Changes to a nanobody modelled against a Geobacillus cytosolic protein

The target was a cytosolic protein from an unclassified Geobacillus, possibly a single domain of it.

Target sequence: MEEQLLQFLADEPKWVVRALKLEVEKLERIHHRSDTETWAKIEELVHENSMRYFSFEDGKMFIEVASRLLKDVE

Starting nanobody, numbered sequentially along the chain: QVQLQESGGGLVQAGGSLRLSCAASGTFSPKDIKGWYRQAPGKERELVAGITSDGETNYADSVKSRFTISRDNAKNTVYLQMNSLKPEDTAVYYCAAHLVLQNFRAYWGQGTQVTVSS

Co-folded model of the target and the binder:
Amino acid sequence: MEEQLLQFLADEPKWVVRALKLEVEKLERIHHRSDTETWAKIEELVHENSMRYFSFEDGKMFIEVASRLLKDVE
Amino acid sequence: QVQLQESGGGLVQAGGSLRLSCAASGTFSPKDIKGWYRQAPGKERELVAGITSDGETNYADSVKSRFTISRDNAKNTVYLQMNSLKPEDTAVYYCAAHLVLQNFRAYWGQGTQVTVSS
């Protein structure tokens, strides 16, 4: 997961990286309030591309890693 | 496995309009970010317009007010309406899908030529 995200930061245009940061911030708020119903709707929208770490439980680690790596993105 | 196919390119006189379409097939998500990029000979590929899953748009300064990006999630299609075309808009236009939450990959179409004559 972390290596994939580092490659993403290196390869993708800045506007795409910023868009991911904003999505991570939305996910963090949903996770913080334990809104598993909203999380499940988002998981359904992305699951067909095999994002296996996107379950509510695995989402905590994704948010922690992504927030750290995206910290300095404007 | 996502596949993108551009259409709508061609030859047009300056001041004219074209509408590009990009149909996505395979596993597609409304959370994808879509973009149009262009590359003229001898130049680097540049962003033209992008649209997020929430409908937020981003345009290169050179095309603001003249180009409009839109998406139809039901058809898995993204569009670029190009108005007031100029010879400097001549390039190969590429559609891209950025699967930012799914696998962190970008997928690209084969490109469609847009040629604007003076």

All structures and changes in binding described here were computed, and none was measured.

Round 1. Binder Gly50 to Phe was combined with Leu101 to Tyr. Gly50 had grazed target Trp15, and Leu101 had rested against target Val46 and Phe54. With these changes, the target was predicted to find the binder a far looser partner than the starting design. No reliable pose emerged, so crowding by either ring was only a conjecture.

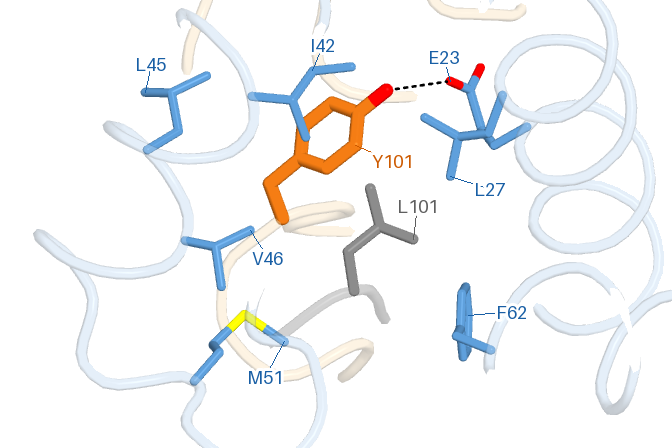
Leu101 to Tyr near target Val46 and Phe62, with the old side chain gray, the new one orange and target residues blue. Here and below, any dashes link polar atoms that lie close in one sampled model; the text follows the consensus of the predictions, so the two can differ.

Round 2. Binder Asp54 to Ser accompanied Leu99 to Val. Asp54 had formed a salt bridge with target Lys26 beside the like-charged Glu23; Leu99 had no stable contact. The variant was expected to come out behind the running best. Ser54 hydrogen-bonded to both target residues, and Val99 brushed target Phe8. Losing the salt bridge, along with CDR1 contacts to target Leu45 and Glu48, may have outweighed the relief of repulsion.

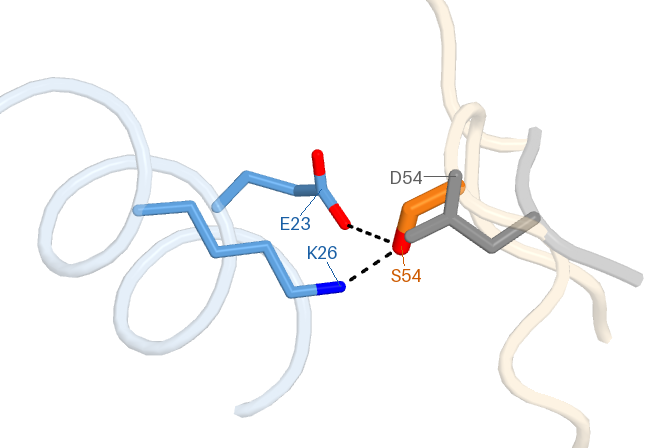
Asp54 to Ser beside target Glu23 and Lys26.

Round 3. Binder Lys31 to Ala came with His98 to Tyr. Lys31 had salt-bridged target Glu23 and contacted Leu45 and Val46; His98 had hydrogen-bonded to target Glu12 and touched Val16. Modelled binding moved upward, and this became the running best. The pose shifted, bringing Ala31 against target Leu27, while Tyr98 kept both contacts and added target Phe8. Better nonpolar packing plausibly repaid the lost salt bridge, though the changes were not separated.

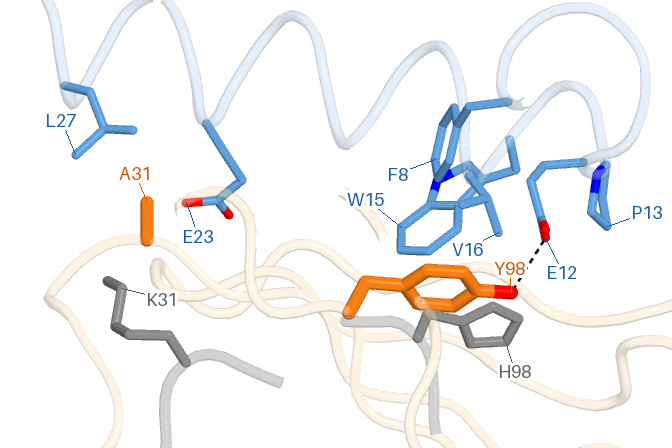
His98 to Tyr and Lys31 to Ala with target Phe8, Glu12, Val16, Glu23 and Leu27.

Round 4. Binder Thr57 to Trp was paired with Gln102 to Pro. Thr57 had skimmed target Trp15, and Gln102 had lain loosely near target Val46, Ser50 and their neighbours. The binder was predicted to be stronger than the running best, and both changes were kept. Trp57 remained peripheral, whereas Pro102 settled against target Val46, Ser50 and Phe54. The proline, which may also have stiffened CDR3, was the likelier contributor.

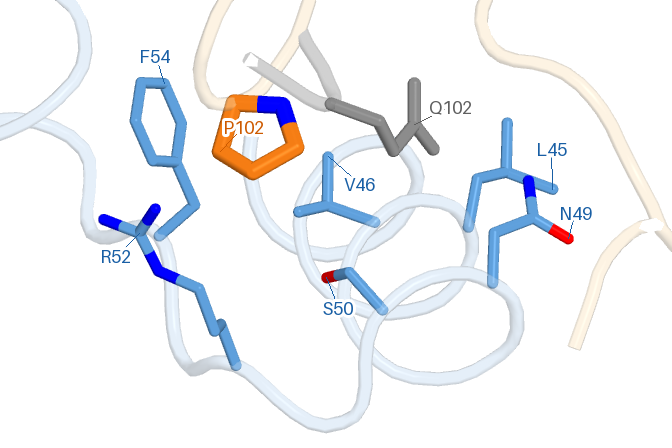
Gln102 to Pro near target Val46, Ser50 and Phe54.

Round 5. The binder received Ser29 to Asp, Gly50 to Leu and Leu101 to Phe. Ser29 and Gly50 had grazed target Leu45 and Trp15, respectively; Leu101 had nestled among target Leu27, Val46, Phe54 and Phe62. The computed grip was looser than that of the running best. Asp29 brushed target Lys26, Leu50 met Trp15 and Val16, and Phe101 reached Trp39 and Ile42, but binder Thr27 lost contacts. As in round 1, extra bulk at 50 or 101 may have unsettled the fit.

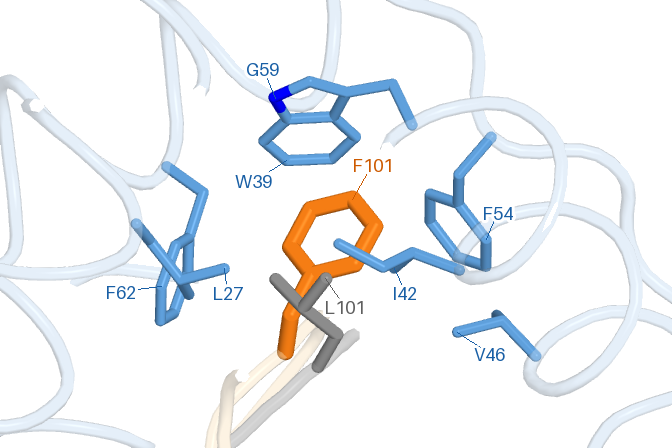
Leu101 to Phe among target Trp39, Ile42, Val46, Phe54 and Phe62.

Round 6. Binder Leu99 to Gln was made with Pro102 to Asp. Leu99 had leaned on target Asn49, and Pro102 on target Val46, Ser50 and Phe54. The predicted binding was inferior to that of the running best. Gln99 found no lasting partner, and Asp102 only skimmed target Ser50 and Arg52. The polar replacements apparently gave up packing without gaining a salt bridge.

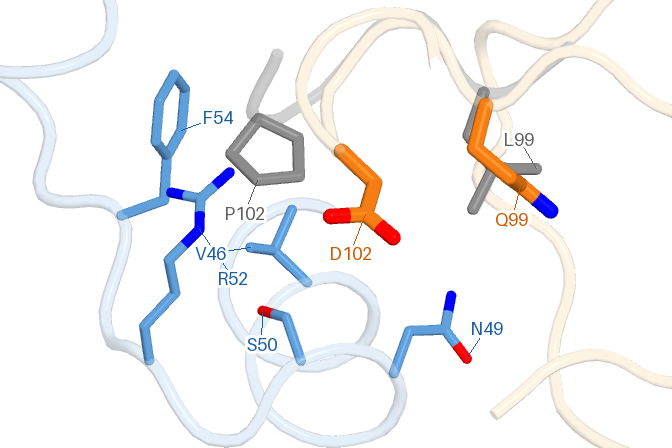
Pro102 to Asp and Leu99 to Gln near target Val46, Asn49, Arg52 and Phe54.

Round 7. Binder Ser29 to Ala joined Glu56 to Asn. The old residues had lightly touched target Leu45 and Trp15, respectively. The target was predicted to find this binder a much looser partner than the running best. Both new residues stayed marginal, while CDR3 lost contacts with target Leu20, Leu27 and Asn49. The local contacts did not explain so large a drop.

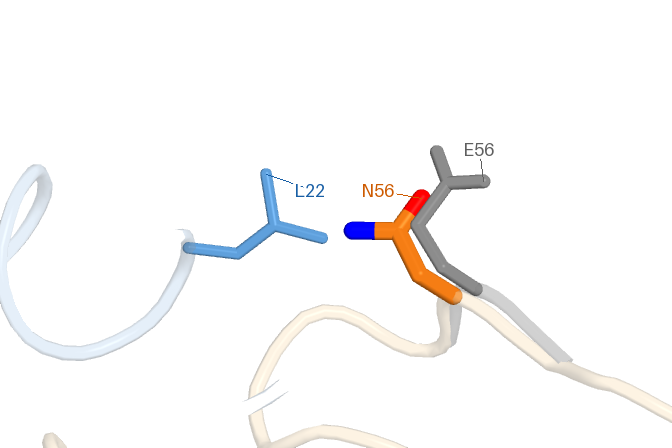
Glu56 to Asn beside target Leu22.

Round 8. The binder took Ala31 to His, Leu99 to Asn and Val100 to Met. Ala31 had contacted target Glu23 and Leu27; Leu99, target Asn49; and Val100, target Leu20, Glu23, Leu27 and Phe62. The variant was expected to fall far behind the running best. His31 hydrogen-bonded to target Glu23 and Met100 added Val24, but Asn99 held nothing. Binder Pro30 lost its backbone hydrogen bond to target Lys26, and binder Asp54 approached the like-charged Glu23, suggesting that the larger side chains displaced the loops.

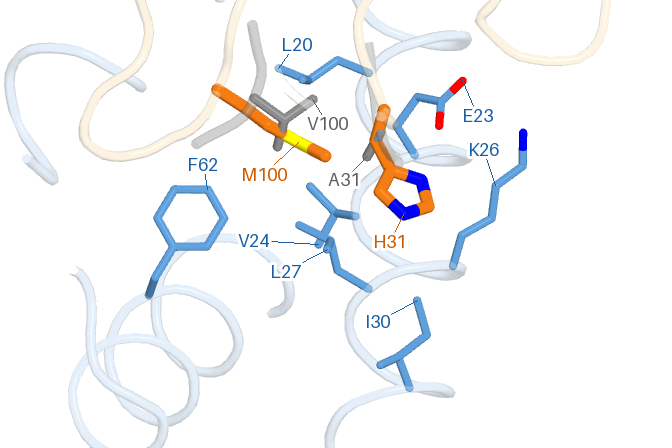
Val100 to Met and Ala31 to His with target Leu20, Glu23, Val24 and Leu27.

Round 9. Binder Asn58 to Tyr was combined with Arg105 to Ser. Asn58 had lain against target Trp15, and Arg105 had no consistent partner. Modelled binding rose relative to the running best, and both changes were carried forward. Tyr58 stayed on Trp15, Ser105 grazed target Phe8, and binder Phe104 and Ala106 gained target Leu9 and Phe8, respectively. Aromatic packing on the tryptophan, a better-seated CDR3, or both could have been responsible.

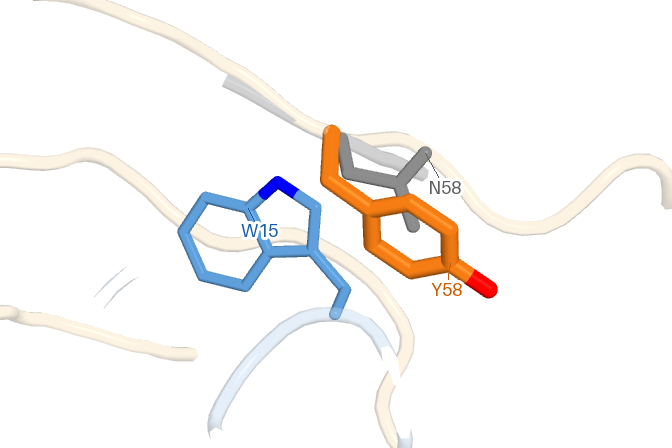
Asn58 to Tyr beside target Trp15.

Round 10. Binder Ser29 to Asn accompanied Gly50 to Arg, at positions that had just reached target Leu45 and Trp15, respectively. The binder was predicted to be far weaker than the running best. It could not be placed reliably, so new contacts were unknown. Every variant altering either position had now lost ground, hinting that the native residues suited the local shape, although neither was changed alone.

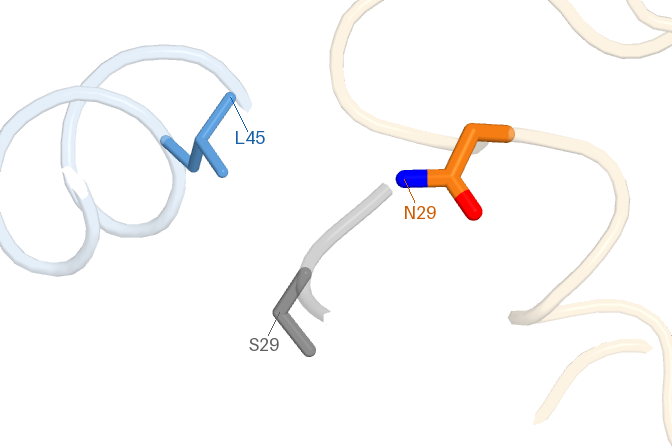
Ser29 to Asn near target Leu45, with the variant laid onto the earlier design's pose.

Round 11. Binder Pro30 to Tyr came with Ile33 to Val. Pro30 had contacted target Ile30 and Ile42, with a backbone hydrogen bond to Lys26; Ile33 had covered target Trp15, Ala19, Leu20 and Glu23. The computed grip was about as tight as that of the running best, which was retained. Tyr30 kept the bond and traded target Ile30 for Thr38 and Lys41, while Val33 lost Leu20. Gains and losses may have cancelled.

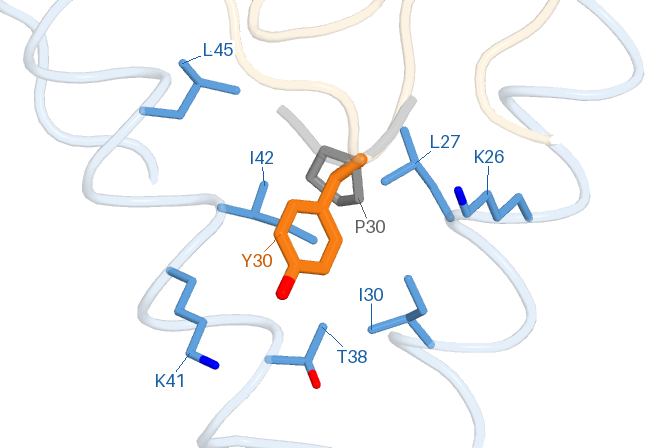
Pro30 to Tyr among target Lys26, Ile30, Thr38, Lys41 and Ile42.

Round 12. Binder Tyr58 to His was paired with Pro102 to Gly. Tyr58 had rested on target Trp15, and Pro102 on target Val46, Ser50, Arg52 and Phe54. The changes made the binder inferior to the running best in predicted binding. His58 still met Trp15, but Gly102 had no persistent contact. Removing the proline ring probably cost packing and rigidity, though the histidine could also have contributed.

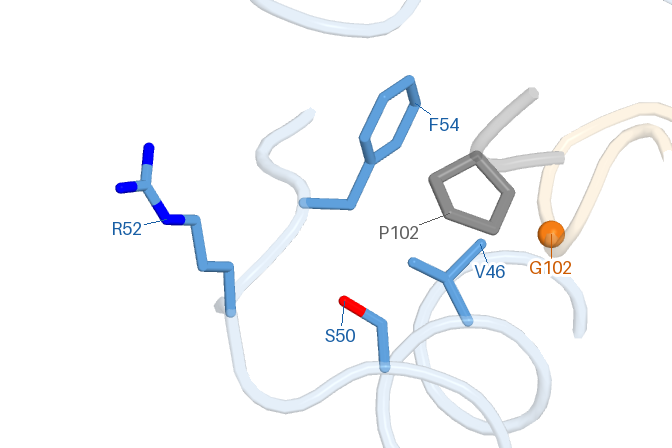
Pro102 to Gly near target Val46, Ser50, Arg52 and Phe54.

Round 13. The binder received Ile33 to Tyr, Thr52 to His and Glu56 to Phe. Ile33 had spanned target Trp15 to Glu23, Thr52 had contacted target Trp15 and Ala19, and Glu56 had brushed target Trp15 and Leu22. The target was predicted to find this a far looser partner than the running best. Tyr33 hydrogen-bonded to the backbone of target Val16, His52 bonded to Glu23, and Phe56 met Trp15 and Arg18, yet binder Pro30 lost its contacts. Three rings may have crowded this helix; alternatively, Glu56, also replaced in round 7, mattered in ways its contacts did not show.

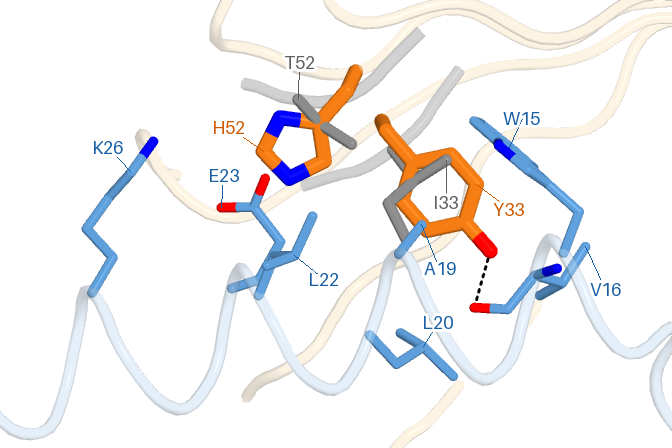
Ile33 to Tyr and Thr52 to His along target Trp15, Val16, Ala19 and Glu23.

Round 14. Binder Tyr58 to His was made with Ser105 to Ala. Tyr58 had lain on target Trp15, and Ser105 had skimmed target Phe8. The variant was expected to trail the running best. His58 kept the Trp15 contact, and Ala105 had no stable one. Together with round 12, this suggested that the smaller, more polar ring suited the tryptophan less well.

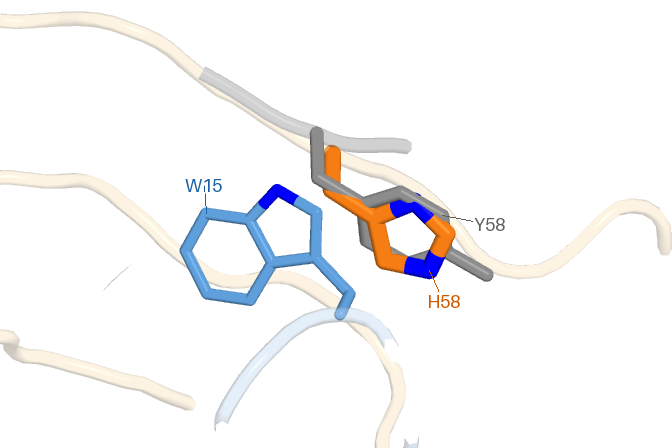
Tyr58 to His beside target Trp15.

Round 15. Binder Pro30 to Tyr and Ile33 to Val were joined by Asn103 to Gly. Pro30 and Ile33 had the contacts described in round 11, and Asn103 had grazed target Leu5, Arg52 and Phe62. Modelled binding moved neither appreciably up nor down, and the running best stood. Tyr30 and Val33 behaved as before, and Gly103 only brushed target Phe62. The comparison with round 11 implied that the Asn103 side chain was dispensable.

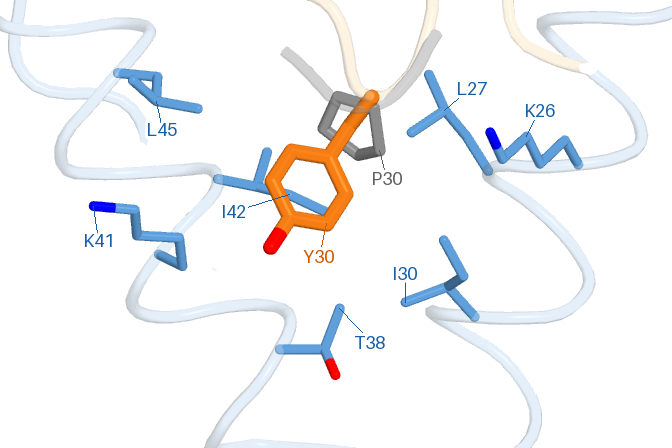
Pro30 to Tyr near target Lys26, Thr38, Lys41 and Ile42.

Round 16. The binder took Asp32 to Asn, Asn103 to Gly and Ala106 to Lys. Asp32 had lightly touched target Glu23; Asn103, target Leu5, Arg52 and Phe62; and Ala106 had rested on target Phe8. The binder was predicted to be stronger than the running best, and replaced it. Asn32 made a backbone hydrogen bond to target Glu23, Gly103 stayed marginal, and Lys106 kept Phe8 while salt-bridging target Glu12. Since the glycine had seemed neutral, a better charge match to the two glutamates was the likely reason.

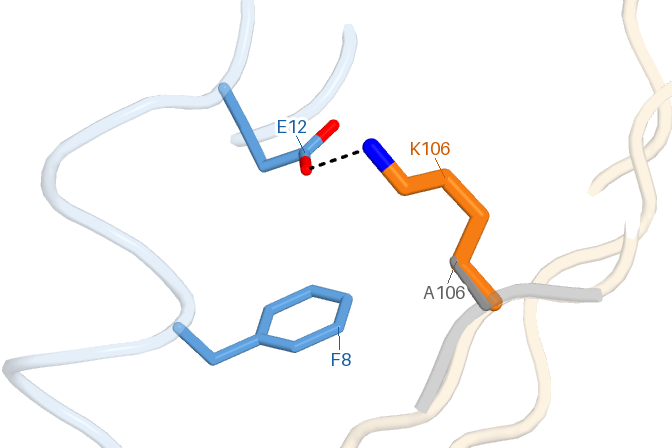
Ala106 to Lys with target Phe8 and Glu12.

The round 16 design was the best overall. It carried the changes from rounds 3, 4, 9 and 16, had a confidently modelled interface, and was predicted to bind far better than the start.

Final sequence: QVQLQESGGGLVQAGGSLRLSCAASGTFSPANIKGWYRQAPGKERELVAGITSDGEWYYADSVKSRFTISRDNAKNTVYLQMNSLKPEDTAVYYCAAYLVLPGFSKYWGQGTQVTVSS

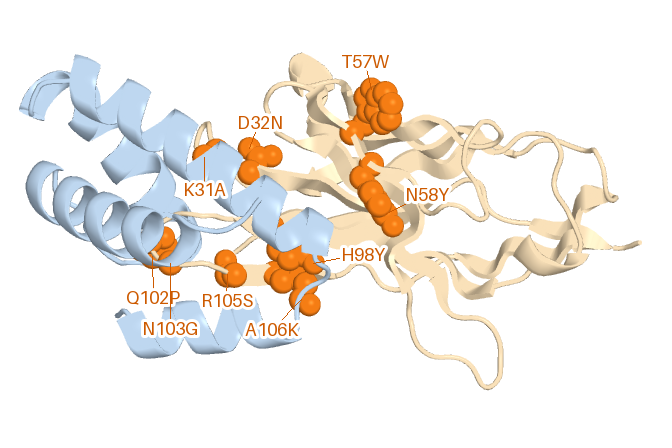
The final complex, with the target pale blue, the binder pale orange and side chains differing from the start as orange spheres.

The predictions favored a nonpolar CDR3 against the target's helices: binder Val100 and Leu101 on target Leu27 and Phe62, Pro102 on target Val46 and Phe54, and Phe104 on target Leu5, Phe8, Leu9 and Leu20. Binder Tyr98 suited target Phe8, Glu12 and Val16, while Tyr58, Thr52 and an aliphatic residue at 33 suited target Trp15. Around this core, they favored a small binder Ala31, a neutral Asn32 beside target Glu23, Asp54 opposite target Lys26, and Lys106 opposite target Glu12.

The predictions disfavored variants that enlarged binder positions 50, 100 or 101, put rings at 33, 52 and 56 together, or replaced Ser29, Glu56, Tyr58, Leu99 or Pro102. Because changes came in groups, these preferences remained inferences. Overall, the modelled target favored snug packing and matched charges over added bulk, even when that bulk brought new contacts.